User: Which surface of this DUF411 domain-containing protein from Burkholderiales does the nanobody cover?

Target: MLRVGRAMAAGGVAWGLGAWPGWVGAQQRPQVEIWKGPSCECCHDWMAHLRRHGLDIGPVHDEGNTEARQRLGIPLRLGSCHTGWVMGYALEGHVPAEDVWRLLRERPDAAGLAVPGMPVGSPGMDGAAYQGRRDPFAVLLVDRQGRTRVWRQVG

Starting nanobody: QVQLVESGGGSVQAGGSLRLSCAASGSSISKYVVGWYRQAPGKQRELVAAISNNGQTLYADFVKGRFTISRDNAKNTVYLQMNSLKPEDTAVYYCKALLAYYDSSVKKYSYWGQGTQVTVSS

Predicted structure:
Amino acid sequence: MLRVGRAMAAGGVAWGLGAWPGWVGAQQRPQVEIWKGPSCECCHDWMAHLRRHGLDIGPVHDEGNTEARQRLGIPLRLGSCHTGWVMGYALEGHVPAEDVWRLLRERPDAAGLAVPGMPVGSPGMDGAAYQGRRDPFAVLLVDRQGRTRVWRQVG
Amino acid sequence: QVQLVESGGGSVQAGGSLRLSCAASGSSISKYVVGWYRQAPGKQRELVAAISNNGQTLYADFVKGRFTISRDNAKNTVYLQMNSLKPEDTAVYYCKALLAYYDSSVKKYSYWGQGTQVTVSS
């Protein structure tokens, strides 16, 4: 008996469970636009970190990040291997997702956050090759004039 | 320079709805990330929802699907639709616009409205 086609109501059942339009928590995740060098593995690991913590990745530009860093208001001295942009804020370097969420929640009058360089143990600098080593680092809040204060001390 | 005026507040019984408006003048709201904040007596101001210049949204956990932020750039206005209101939603609601791009010549990047009262009675 070939009535399998009448089980097409199964699509309606899946429709009710996974795609309910009233889910506020299922609305778009904030997307981080990325500028990085073309072969930056720690940048990819950082992006994976963001995805694991409720952020999404928007356009990715792999022509380097020097122009974007400057245009988005982060001084060269605070530079790292990648620059992000999310909901009005620049993210320079291996900024932990929890600091990004705090930034988006508090929305200070600032250009964004920076983790200068590539500190060992920061997100994307913490794979097995680092053998669990974690150097202390600061997440810096960067104001519109390029001045900094400590947003959070890690380690 | 942008000026922001909130409206649509008022008194409503629990379970009711209100629609708040944040009307901008002096500049296009399209340049800004806009947030709704609230402040209850004796509490610090807290984010309720934000909408980016390109339409991405973010909601505080306490919203739990009850509120919807939206923007209408043609009307130069951002809205907060507030459904299933509870007495704990009672607060003054403010909108804030933050410039969505960097310009080193700009001295002021954020602007607040004056607030609109929302009162939810049980």
């Amino acid at each position: 008996m070939l009535r399998v086609g009448r089980a097409m109501a199964a699509g309606g059942v899946a429709w009710g469970l996974g795609a309910w339009p009233g889910w506020v928590g299922a609305q778009q995740r904030p997307q981080v636009e990325i500028w990085k060098g073309p072969s930056c593995e720690c940048c990819h690991d950082w992006m994976a970190h963001l995805r694991r913590h409720g952020l999404d990745i928007g356009p990715v530009h792999d022509e380097g990040n020097t122009e974007a860093r400057q245009r988005l208001g982060i001084p060269l001295r605070l530079g790292s291997c990648h620059t992000g942009w999310v909901m009005g804020y620049a993210l320079e370097g291996h900024v932990p997702a929890e600091d990004v969420w705090r930034l988006l929640r508090e929305r200070p009058d600032a250009a964004g956050l920076a983790v200068p360089g590539m500190p060992v143990g920061s997100p994307g600098m913490d794979g097995a090759a680092y053998q669990g080593r974690r150097d202390p680092f600061a997440v810096l809040l960067v104001d519109r004039q390029g001045r900094t204060r400590v947003w959070r001390q890690v380690g | 320079q942008v000026q922001l005026v909130e409206s649509g507040g008022g008194s409503v019984q629990a379970g009711g709805s209100l629609r708040l408006s944040c009307a901008a003048s002096g500049s296009s709201i399209s340049k800004y990330v806009v947030g709704w904040y609230r402040q209850a007596p004796g509490k610090q101001r807290e984010l309720v929802a934000a909408i980016s210049n390109n339409g991405q949204t973010l909601y505080a956990d306490f919203v739990k699907g009850r509120f919807t932020i939206s923007r209408d750039n043609a009307k130069n206005t951002v809205y907060l639709q507030m459904n299933s209101l509870k007495p704990e939603d009672t607060a003054v609601y403010y909108c804030k616009a933050l410039l969505a791009y960097y310009d080193s010549s700009v001295k002021k990047y954020s602007y607040w409205g004056q607030g609109t009262q929302v009162t939810v009675s049980s």

Reply: Numbering each chain sequentially, CDR2 covers the target's Gln31, Met87 and Leu104, while CDR3 reaches its Leu72, Tyr89, Arg107 and Arg144. All structures and binding effects here are a model's plausible guesses, not measurements.

User: Is the L98R+Y109F candidate a stronger or weaker binder than the start?

Reply: Much stronger, the model predicts, so it becomes the current lead. In CDR3, Arg98 retains leucine's packing on target Tyr89 and adds hydrogen bonds to the target backbone at Gly88 and Ala110, which suits arginine's long reach and donor-rich tip. Phe109 lies against target Arg144, as tyrosine did. Binder Ala100 and Tyr101 also engage target Trp85. Neither swap can take sole credit.

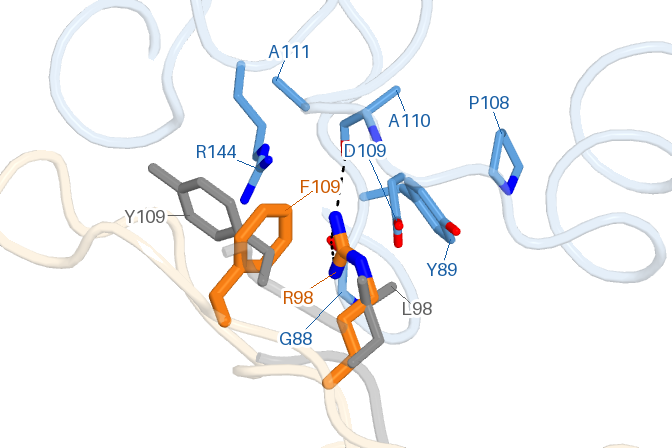
L98R+Y109F near target Gly88, Tyr89, Ala110 and Arg144, with old side chains gray, new ones orange and target residues blue. Only one of the repeated predictions is pictured each time, with dashes for its possible hydrogen bonds; a bond that most other predictions lack is treated as absent in the text.

User: Would L58G+F109M hurt the grip?

Reply: Yes, predicted binding weakens sharply, and no reliable pose emerges. CDR2's Leu58 rests on target Met87 and Leu104, a hydrophobic patch that glycine cannot cover. Methionine also removes the ring facing target Arg144.

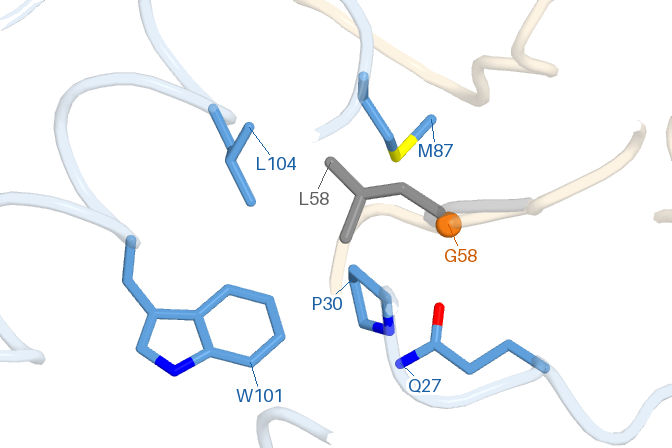
L58G laid onto the earlier pose, near target Met87 and Leu104.

User: Is binding worse or better with T57N+R98N?

Reply: Far worse in the prediction, with a shifted pose. CDR2's Thr57 only grazes target Gln28 and Met87, and asparagine makes no lasting contact. Asn98, probably too short, loses arginine's backbone bonds and merely brushes target Arg107.

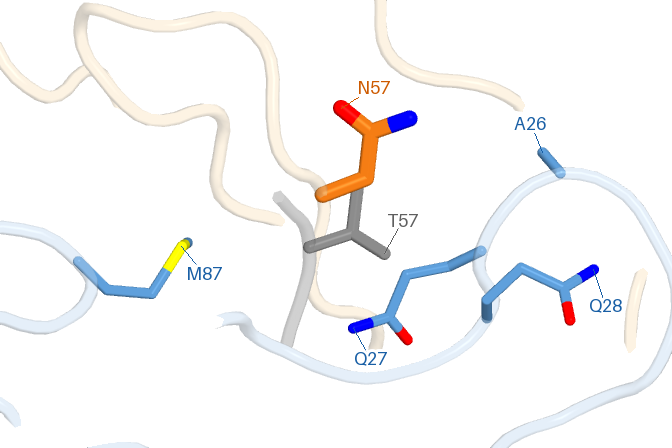
T57N near target Gln28 and Met87.

User: Tell me what V33A+G55K+Y59W does to affinity.

Reply: It lowers predicted affinity greatly. CDR1's Val33 lightly touches target Met87, Gly88 and Arg107, and alanine retains only the last. In CDR2, Lys55 stays unengaged while Trp59 gains packing on target Gln28. The binder shifts, and its Ala100 and Tyr101 lose target Trp85, perhaps outweighing that gain.

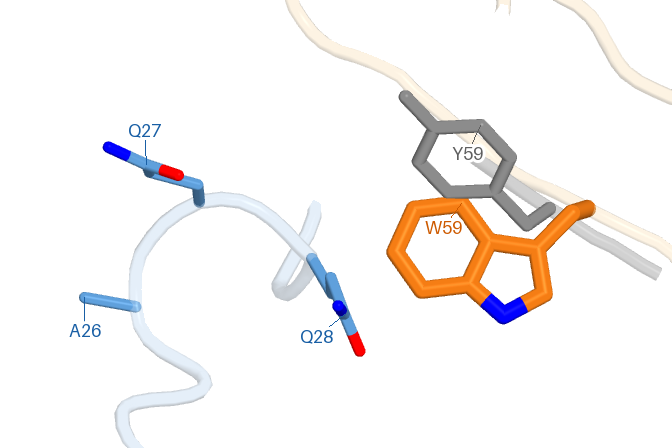
Y59W beside target Gln28.

User: Does Q56E+F109Y make a stronger or weaker binder?

Reply: A much weaker one is predicted, with no dependable pose. CDR2's Gln56 packs against target Gln31 and hydrogen-bonds to its backbone. Glutamate is similar in shape but charged and unable to donate that kind of bond. It is the likelier cause, since the starting binder accommodates Tyr109.

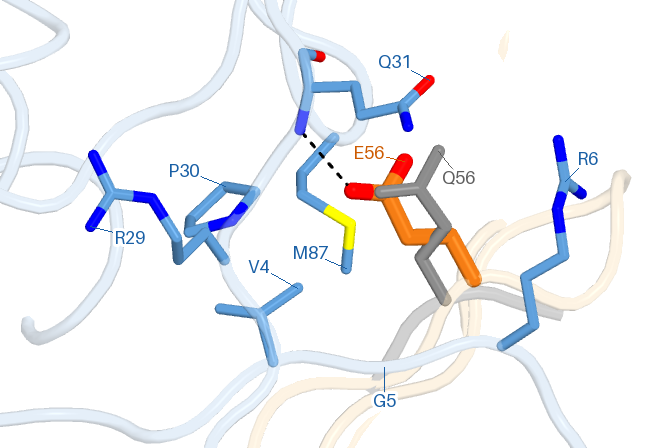
Q56E near target Pro30 and Gln31.

User: Would S52K+Y59D+Y102E loosen the hold?

Reply: Yes, severely, according to the model, which cannot place the binder confidently. CDR2's Ser52 sits against target Met87, and CDR3's Tyr102 against target Leu72 and Gly73. Charges probably suit these nonpolar neighbors poorly. Binder Tyr59 has no stable contact to lose.

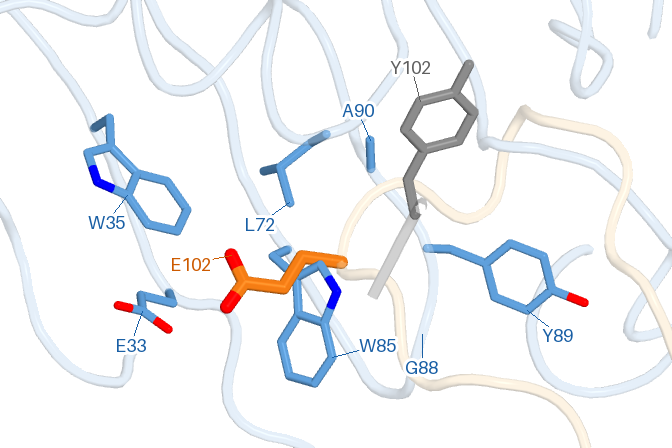
Y102E laid onto the earlier pose, near target Leu72 and Trp85.

User: Is S52Y+Y59V worse or better?

Reply: Much worse as modelled, again without a trustworthy pose. Tyrosine, like lysine, is far larger than the binder's Ser52, so crowding against target Met87 could explain both results. However, both candidates also replace binder Tyr59.

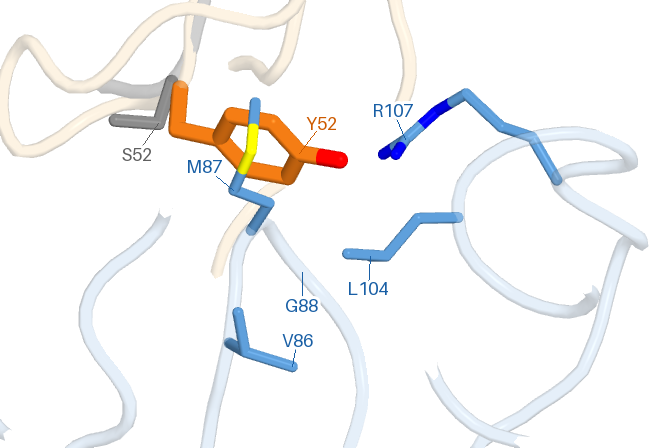
S52Y laid onto the earlier pose, near target Met87.

User: What does I51D+Q56K do to affinity?

Reply: Computed affinity drops steeply, and the pose is uncertain. Lys56 replaces the binder's amide at target Gln31 with a longer, charged chain. Binder Ile51 has no regular target contact, but this position usually faces the nanobody's core, where aspartate could unsettle CDR2.

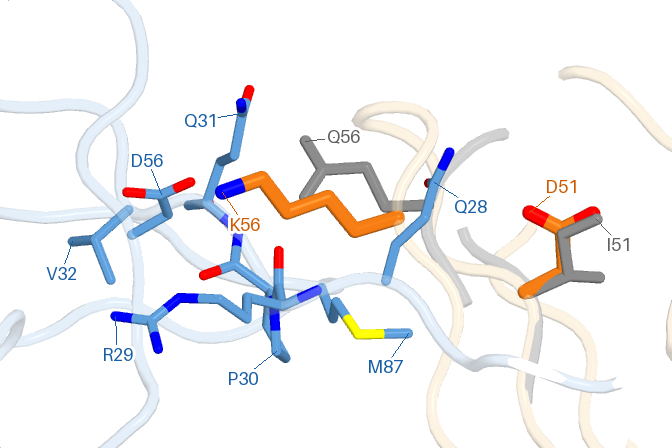
Q56K+I51D laid onto the earlier pose, near target Arg29, Pro30 and Gln31.

User: Is K96H+R98Y+F109D stronger or weaker than the current lead?

Reply: Far weaker by prediction, with no convincing pose. In the current lead, CDR3's Lys96 forms a salt bridge with target Asp109, which shorter, mostly neutral histidine is unlikely to preserve. The binder also gives up Arg98's bonding tip and Phe109's ring, so the cause is ambiguous.

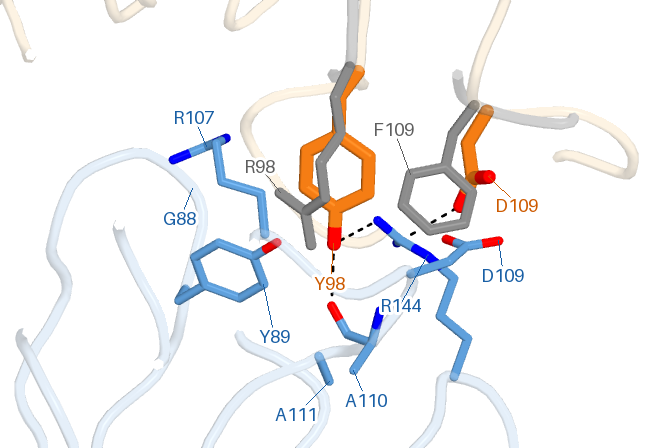
R98Y+F109D near target Gly88, Tyr89, Asp109 and Arg144.

User: Would Y59F+K107V hurt the grip?

Reply: Yes, binding is expected to weaken. Binder Phe59 gains packing on target Gly5 and a backbone hydrogen bond with target Arg3, while CDR3's Val107 loses lysine's faint touch on target Arg144. These contacts don't explain the decline.

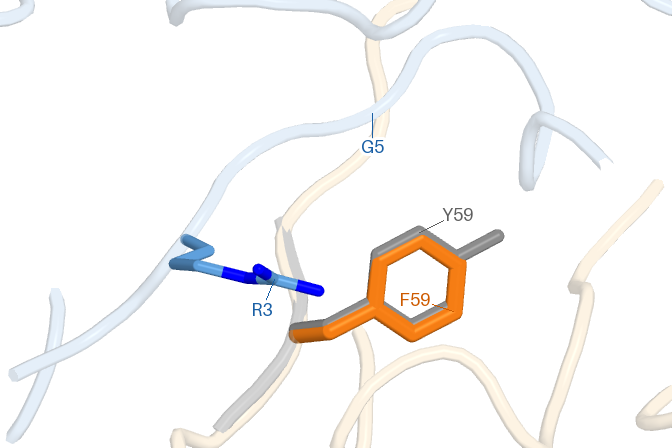
Y59F near target Arg3 and Gly5, with the old binder laid onto the new pose.

User: Is binding worse or better with R98N+K108E+F109Y?

Reply: Predicted binding is far worse. Binder Asn98 hydrogen-bonds to target Asp109 in place of arginine's backbone bonds. Binder position 108 remains out of contact, and Tyr109 still meets target Arg144. The pose shifts, as in the earlier Asn98 candidate, suggesting that arginine helps hold CDR3 in place.

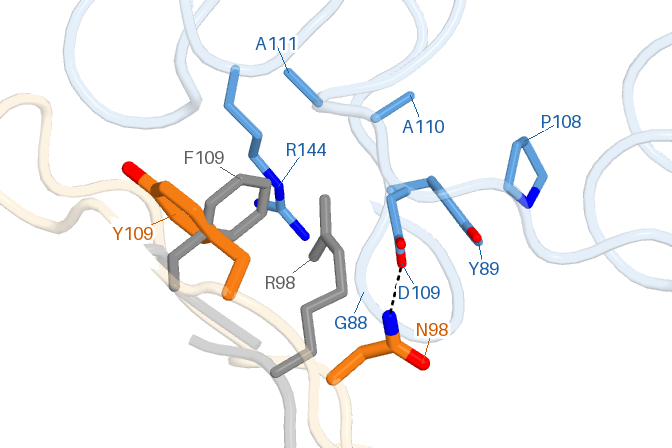
R98N+F109Y near target Gly88, Asp109, Ala110 and Arg144.

User: Tell me what Y101V+Y102P does to affinity.

Reply: It raises predicted affinity, making this the current lead. Both smaller CDR3 residues still pack on target Leu72, although the tyrosines' contacts with target Trp85 and Gly73 go. Binder Ala50 now meets target Arg107. Compact nonpolar side chains seem sufficient here, and proline may stiffen the loop.

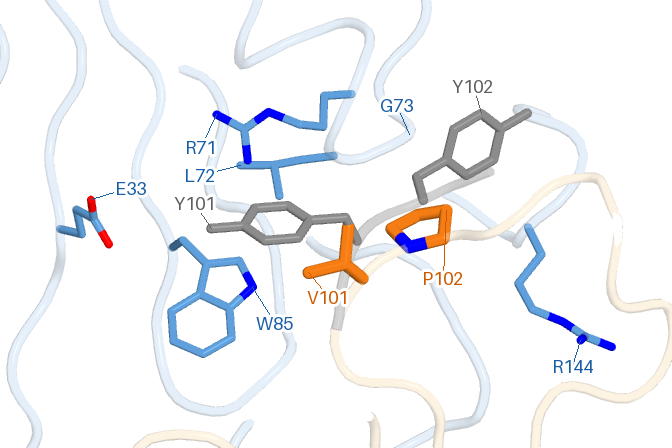
Y101V+Y102P near target Leu72, Gly73 and Trp85.

User: Is N53D+T57Q+F109T a stronger or weaker binder?

Reply: Stronger, the model predicts, and it takes over as the current lead. Binder Thr109 gives up phenylalanine's packing on target Asp109 and Ala110, but stays against Arg144 and hydrogen-bonds to it, a natural role for a hydroxyl. In CDR2, Asp53 loses a light touch on target Trp85, and Gln57 skims target Ala26 and Met87. Target Trp85 also trades its bond with binder Ala100 for packing with Val101. The new hydrogen bond may help, but no swap is isolated.

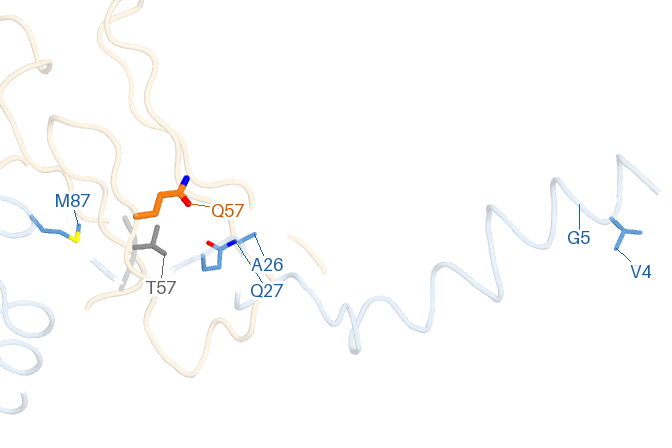
T57Q near target Ala26 and Met87.

User: Would Q56E+Q57T+P102Y weaken the hold?

Reply: Yes, greatly in the prediction, leaving no credible pose. Binder Thr57 and Tyr102 both occur in earlier leads, so suspicion falls again on Glu56 and the loss of the amide bonded to target Gln31.

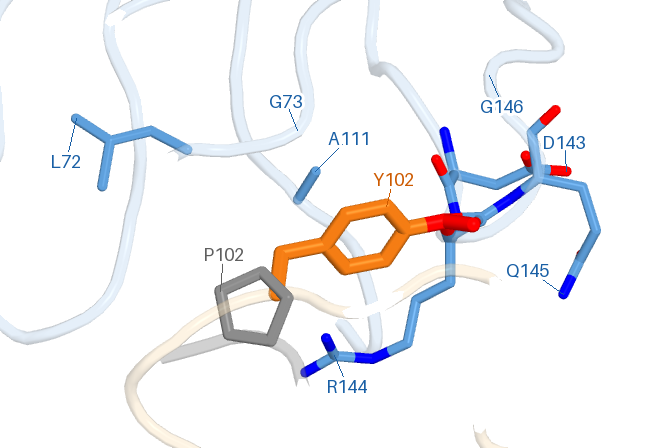
P102Y near target Leu72, Gly73 and Arg144.

User: Is Y59G+V101Y+P102L worse or better?

Reply: Worse, as computed. Binder Tyr101 adds packing on target Leu72 and a hydrogen bond to Trp85, and Gly59's backbone bonds to target Gln28. But the pose shifts, Leu102 meets target Arg144 instead of Leu72, and binder Lys96 loses its salt bridge, which may cost more than the additions bring.

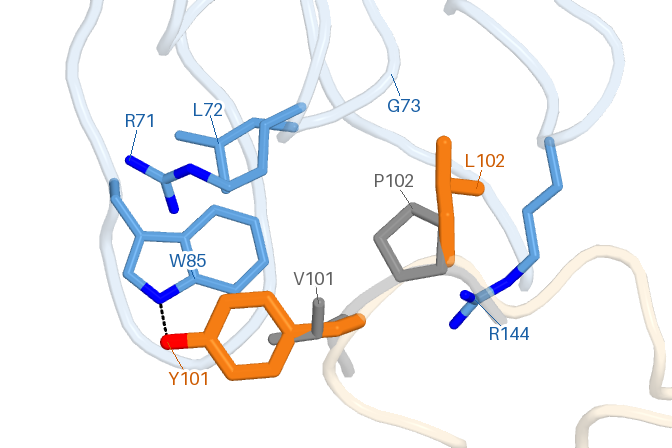
V101Y+P102L near target Leu72, Trp85 and Arg144.

User: What does L58P+P102N do to affinity?

Reply: It lowers modelled affinity sharply, and the pose is unresolved. Proline probably cannot match binder Leu58's reach to target Met87 and Leu104, and may distort the backbone. Asn102 also puts a polar group where the binder meets target Leu72.

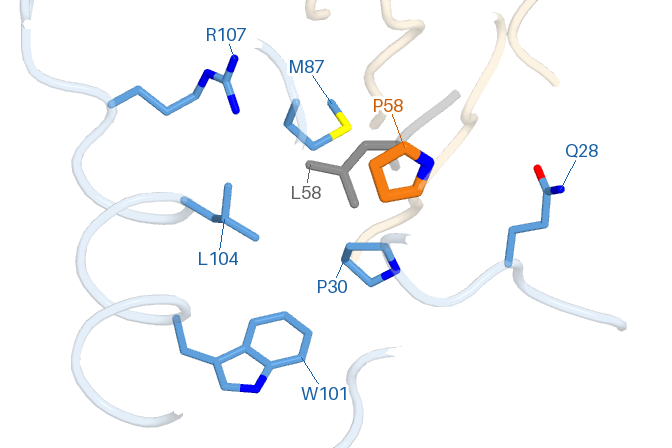
L58P near target Met87 and Leu104.

User: Which design is best overall, and what does this target want?

Reply: The best carries N53D+T57Q+L98R+Y101V+Y102P+Y109T relative to the start, and is predicted to bind far better, with a confidently modelled interface.

Final nanobody: QVQLVESGGGSVQAGGSLRLSCAASGSSISKYVVGWYRQAPGKQRELVAAISDNGQQLYADFVKGRFTISRDNAKNTVYLQMNSLKPEDTAVYYCKARLAVPDSSVKKTSYWGQGTQVTVSS

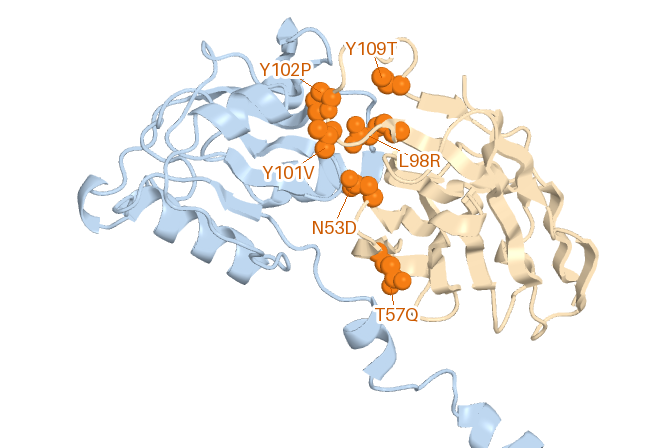
The final complex, with the target pale blue, the binder pale orange and side chains differing from the start as orange spheres.

In CDR3, the predictions favor Arg98 reaching the target backbone at Gly88 and Ala110, Lys96 and Ser110 pairing with target Asp109, and Thr109 bonding to target Arg144. They also favor compact, nonpolar Val101 and Pro102 against target Trp85 and Leu72. In CDR2, they favor a small residue at 52 beside target Met87, a neutral amide at 56 for target Gln31, and leucine at 58 over target Met87 and Leu104.

Because swaps come in groups, each preference is an inference. The predictions argue against bulk at binder position 52, charge at 56, glycine or proline at 58, asparagine at 98, and glutamate or asparagine at 102. They also discourage replacing binder Tyr59, even when doing so adds a contact.